# Nanobody design against Helicobacter diaminopimelate epimerase

The target was diaminopimelate epimerase from Helicobacter: MQFIKYSSSGNDFLVFHTDVCDNGTRASLARRVCERHNGIGADGMVVLIPAKNVDYAYEWEFYNADGSRAKMCGNASRSVGHYAYTEGIAPRTHCFLSEVGLIGIELDKDDTTLVQSDLGVYTLIQEHIIESNPYGVDSWSLLDTGVPHLVGFVECENALPTKRDTILRDLRVKYNANITLVCVGAERIEYMTYERGVEDITLACGTGAAAAFVLALRNGLCENKAVLIPPSKETLWLSLGVDSHILFKGEVKRIARCDWFLGE

The starting nanobody, numbered sequentially like the target: EVQLQASGGGLVQAGGSLRLSCAASRSDFSIYSSGWYRQAPGKQRELVASIFPQDDTNYPDSVKGRFAISRDNAENTVYLQMNSLKPEDTAVYYCNTRKGLRAEFWGQGTQVTVSS

All structures and binding outcomes here were computed predictions, not measurements.

## 1. Position 102 in CDR3

Consider p.Arg102Ala. Relative to the parent (the best design so far), it raised the predicted affinity. The binder's Arg102 had hydrogen-bonded to the backbone of target Lys52 and rested against Asn53 and Val54, whereas alanine only grazed target Ala51 and Ala57. Losing contacts did not itself explain the gain, but a flexible, positive side chain beside a lysine may have cost more than it contributed. This variant became the parent.

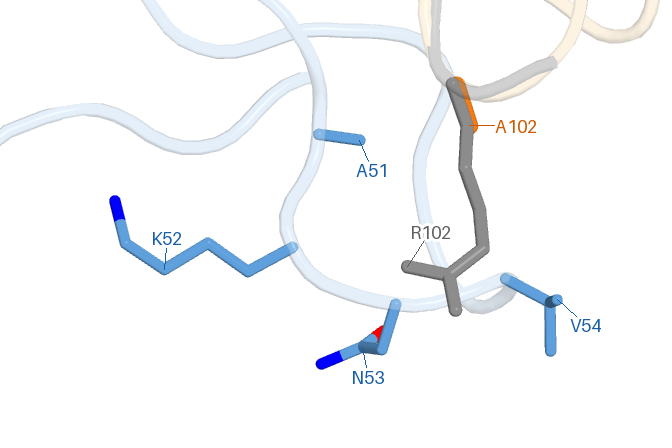
Substitution p.Arg102Ala near target Ala51, Lys52, Asn53 and Val54, with the old side chain gray, the new one orange and target residues blue. Only one of the repeated predictions is pictured each time, with dashes for its possible hydrogen bonds; some don't hold up in repeat predictions, and the text doesn't count them.

## 2. Position 99 in CDR3

The substitution p.Lys99Arg was predicted to be roughly neutral for binding. Both side chains lay against target Val54. Each offers a hydrocarbon stem with a positive tip, which probably made them equivalent partners for valine. The parent was kept.

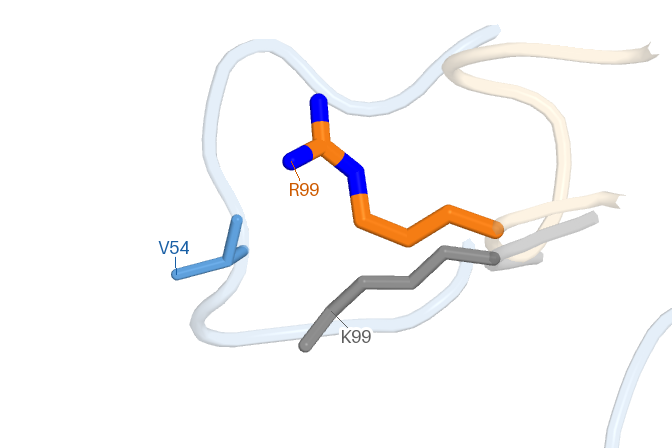
Substitution p.Lys99Arg beside target Val54.

## 3. Position 58 in CDR2

In the model, p.Asn58Arg severely impaired binding. The binder's Asn58 had lain against target Tyr85, at the end of a helix, and hydrogen-bonded to its backbone. With arginine, the complex could not be modelled reliably. A long, charged side chain presumably could not replace a short amide at such close range, and the parent stayed.

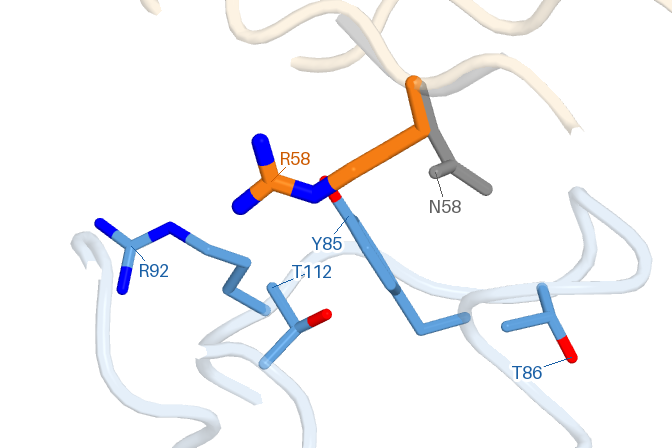
Substitution p.Asn58Arg laid onto the parent's pose, with target Tyr85, Thr86, Arg92 and Thr112.

## 4. Position 52 in CDR2

With p.Phe52Ile, the predicted affinity fell far below the parent's. The binder's phenylalanine had covered target Tyr85, Gly88, Ala90 and Pro91, while the variant found no convincing placement. Isoleucine is hydrophobic too, but its branched shape may have fitted poorly where a flat ring had lain. It was discarded.

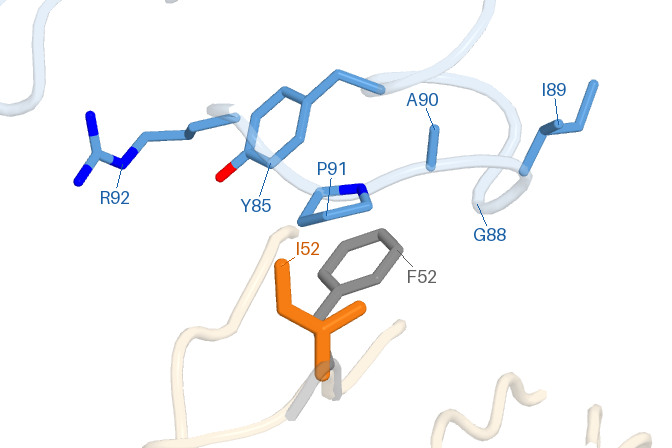
Substitution p.Phe52Ile laid onto the parent's pose, with target Tyr85 and Gly88 through Arg92.

## 5. Position 101 in CDR3

The substitution p.Leu101Ile was computed to be detrimental to binding. The binder's Leu101 had nestled among target His17, Leu48, Ile49, Pro50, Tyr58 and Ile89, making a backbone-to-backbone hydrogen bond with Ala57. Isoleucine reached target Thr18 and Asp19 but lost Tyr58 and that bond.

Elsewhere, binder Arg98 gained a hydrogen bond to the target Glu87 backbone, and Ala102 met target Pro50. However, binder Leu47 lost touch with Glu87, Lys99 left Val54, and Asn58 lost its bond to Tyr85. Branching nearer the backbone may have suited this hydrophobic pocket less well. Leucine was retained.

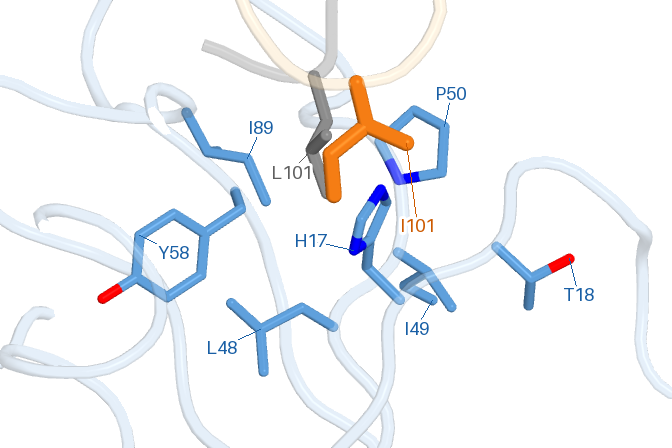
Substitution p.Leu101Ile among target His17, Thr18, Leu48, Ile49, Pro50, Tyr58 and Ile89.

## 6. Position 101 in CDR3

According to the prediction, p.Leu101Lys greatly weakened binding. No dependable binding arrangement emerged. Occupying leucine's pocket would have meant burying a charge among largely nonpolar target residues, a plausible reason for the loss. The parent was unchanged.

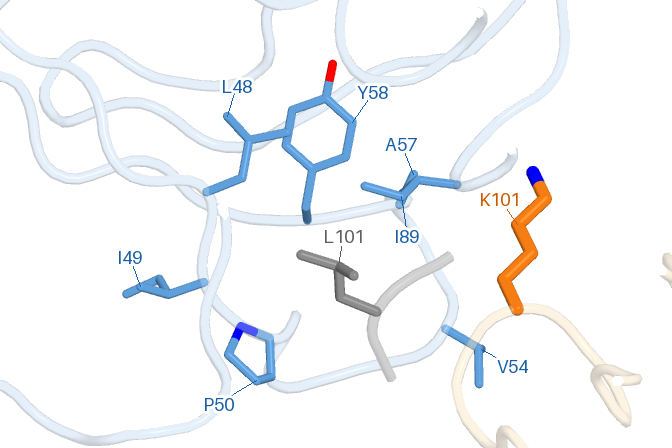
Substitution p.Leu101Lys laid onto the parent's pose, with target Leu48, Ile49, Pro50, Val54, Ala57, Tyr58 and Ile89.

## 7. Position 58 in CDR2

Consider p.Asn58Lys. It sharply lowered the predicted affinity. As with arginine, the binder's position on the target became uncertain. The two results suggested that length, positive charge or both were unwelcome where asparagine met the backbone of target Tyr85. Asparagine stayed.

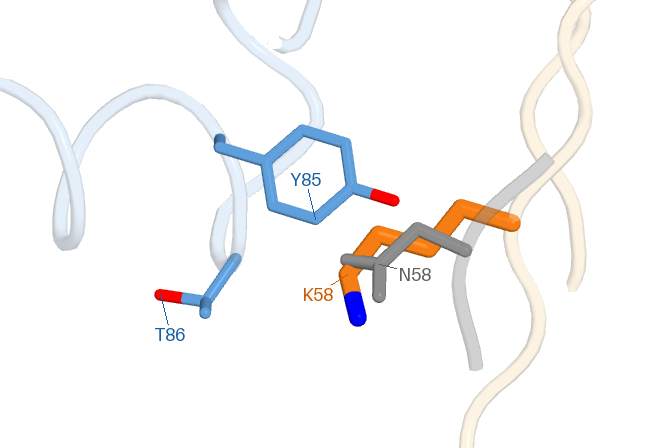
Substitution p.Asn58Lys near target Tyr85 and Thr86.

## 8. Position 100 in CDR3

The substitution p.Gly100Asp was predicted to be highly detrimental. The binder's glycine had only brushed target Ala57 and Ile89, yet replacing it left no trustworthy model of the complex. Aspartate may have brought bulk and charge too close to these nonpolar residues, or restricted the loop shape that positioned binder Leu101. The variant was dropped.

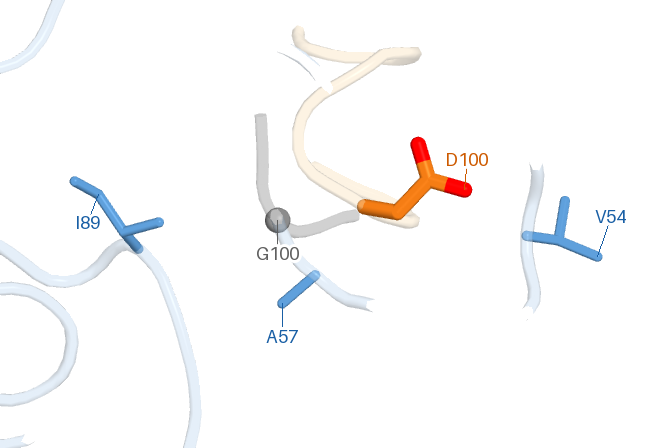
Substitution p.Gly100Asp laid onto the parent's pose, with target Val54, Ala57 and Ile89.

## 9. Position 52 in CDR2

In the calculation, p.Phe52Met impaired binding heavily. Phenylalanine's contacts with the target loop around Ala90 and Pro91 gave way to an unreliable pose. Methionine is unbranched and flexible, so this result, together with isoleucine's, suggested that hydrophobicity alone was insufficient. The parent was kept.

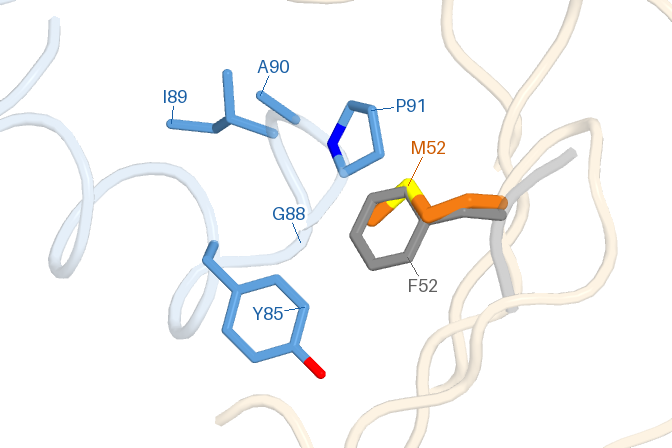
Substitution p.Phe52Met near target Tyr85, Gly88, Ile89, Ala90 and Pro91.

## 10. Position 98 in CDR3

With p.Arg98Tyr, the predicted affinity was lower than the parent's. The binder's arginine had leaned on target Ile89; tyrosine instead touched Gly88 and hydrogen-bonded to its backbone. Meanwhile, binder framework residue Tyr37 lost its hydrogen bond to the target Glu87 backbone. The new bond apparently did not repay what was given up, and arginine remained.

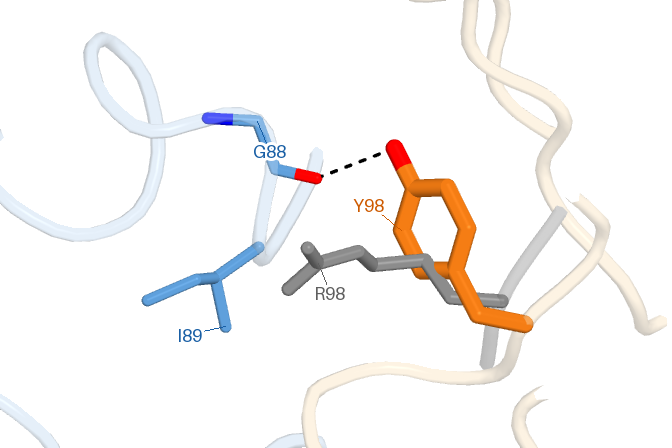
Substitution p.Arg98Tyr beside target Gly88 and Ile89.

## 11. Position 52 in CDR2

The substitution p.Phe52His was predicted to be beneficial for binding. Histidine kept phenylalanine's contacts with target Ala90 and Pro91 but gave up Tyr85 and Gly88. Unlike isoleucine and methionine, it preserved a flat aromatic ring, which probably mattered against proline. The contacts did not explain why the smaller, more polar ring did better. This variant, which also carried Ala102, became the parent.

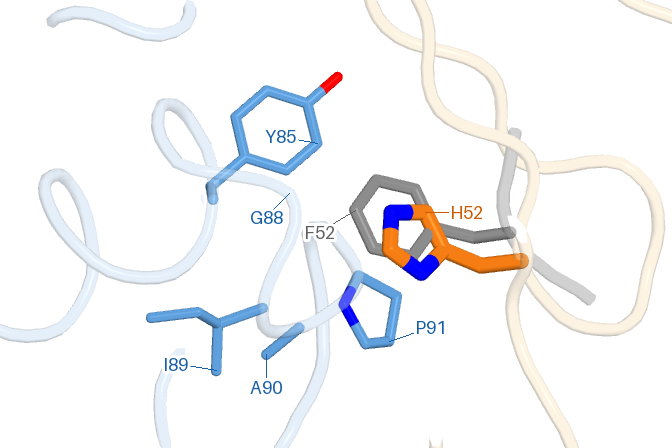
Substitution p.Phe52His near target Tyr85, Gly88, Ile89, Ala90 and Pro91.

## 12. Position 98 in CDR3

In the model, p.Arg98Phe impaired binding severely. Phenylalanine kept the contact with target Ile89 and added Gly88. However, binder Tyr37 and Thr57 lost their hydrogen bonds to target Glu87 and Tyr85, respectively, and binder Leu47 parted from Gly88. Both aromatic replacements had thus cost the Tyr37 bond, suggesting that a ring here disturbed neighboring contacts. The parent stayed.

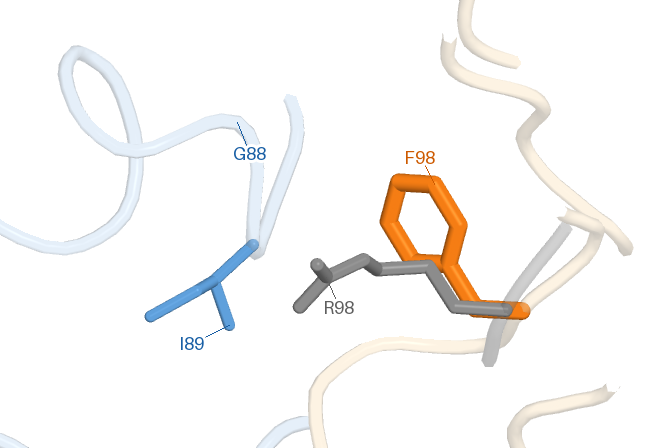
Substitution p.Arg98Phe beside target Gly88 and Ile89.

## 13. Position 99 in CDR3

Consider p.Lys99Arg, now alongside His52. The predicted affinity was neither appreciably raised nor lowered. Arginine still lay against target Val54 and added a hydrogen bond to its backbone, while binder Asp56 gained a salt bridge with target Arg92. These additions brought no clear benefit, perhaps because exposed polar groups are already well satisfied by water. Lysine was retained.

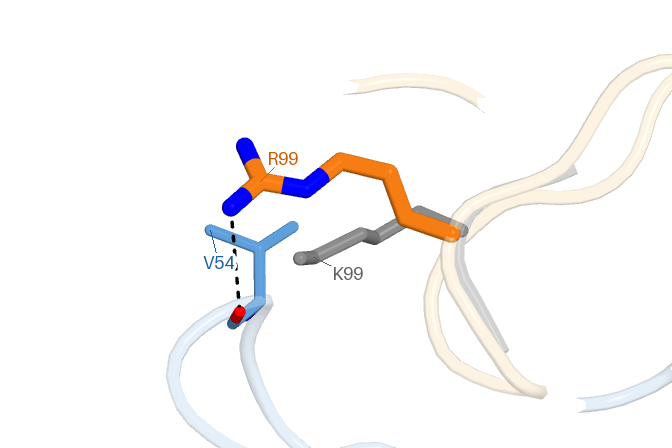
Substitution p.Lys99Arg beside target Val54.

## 14. Position 98 in CDR3

The substitution p.Arg98Met was computed to be detrimental. Methionine preserved the contact with target Ile89. Binder Asp56 gained packing and a hydrogen bond with target Tyr85, plus a salt bridge with Arg92, but binder Asn58 lost its bond to the Tyr85 backbone. All three replacements for Arg98 had removed its charge and fared worse, so that charge may have mattered, although arginine showed no salt bridge with the target. The parent was kept.

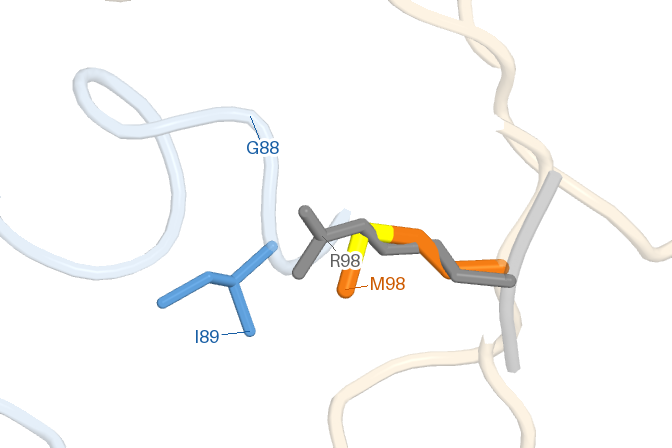
Substitution p.Arg98Met beside target Gly88 and Ile89.

## 15. Position 101 in CDR3

On the His52 parent, p.Leu101Ile was predicted to impair binding greatly. This time isoleucine kept all of leucine's target partners, including the backbone bond with Ala57, so the contacts did not explain the loss. Its poor showing on both parents suggested that exact side-chain shape mattered. Leucine stayed.

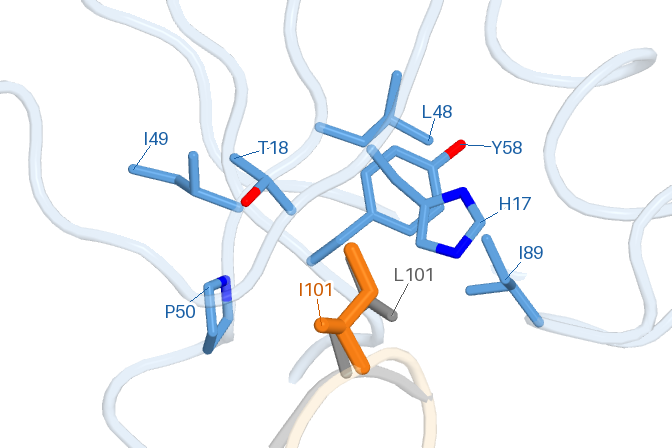
Substitution p.Leu101Ile among target His17, Thr18, Leu48, Ile49, Pro50, Tyr58 and Ile89.

## What the predictions favored

The best design combined p.Phe52His and p.Arg102Ala, had a confidently modelled interface, and was predicted to bind far better than the starting nanobody.

Its sequence was: EVQLQASGGGLVQAGGSLRLSCAASRSDFSIYSSGWYRQAPGKQRELVASIHPQDDTNYPDSVKGRFAISRDNAENTVYLQMNSLKPEDTAVYYCNTRKGLAAEFWGQGTQVTVSS

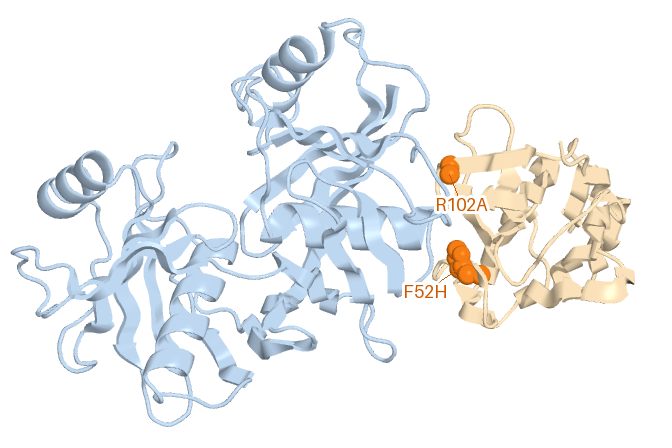
The whole final complex, with the target pale blue, the binder pale orange and the side chains that differ from the start as orange spheres.

In CDR3, the predictions favored Leu101 in the target pocket formed by His17, Leu48, Ile49, Pro50, Tyr58 and Ile89, flanked by the small binder residues Gly100 and Ala102. They preferred arginine at binder position 98, against target Ile89, and accepted lysine or arginine at 99, against Val54.

In CDR2, they favored a flat ring at 52, preferably histidine, over target Ala90 and Pro91, and the short amide of Asn58 at target Tyr85. Binder Tyr37, Gln44, Leu47, Asp56 and Thr57 also supported the interface but were never varied.

The predictions argued against isoleucine or lysine at binder position 101, aspartate at 100, long positive side chains at 58, nonaromatic hydrophobic residues at 52, and aromatic residues or methionine at 98. Overall, they favored side chains that fitted closely and preserved the hydrogen bonds to the target backbone at Ala57, Tyr85 and Glu87.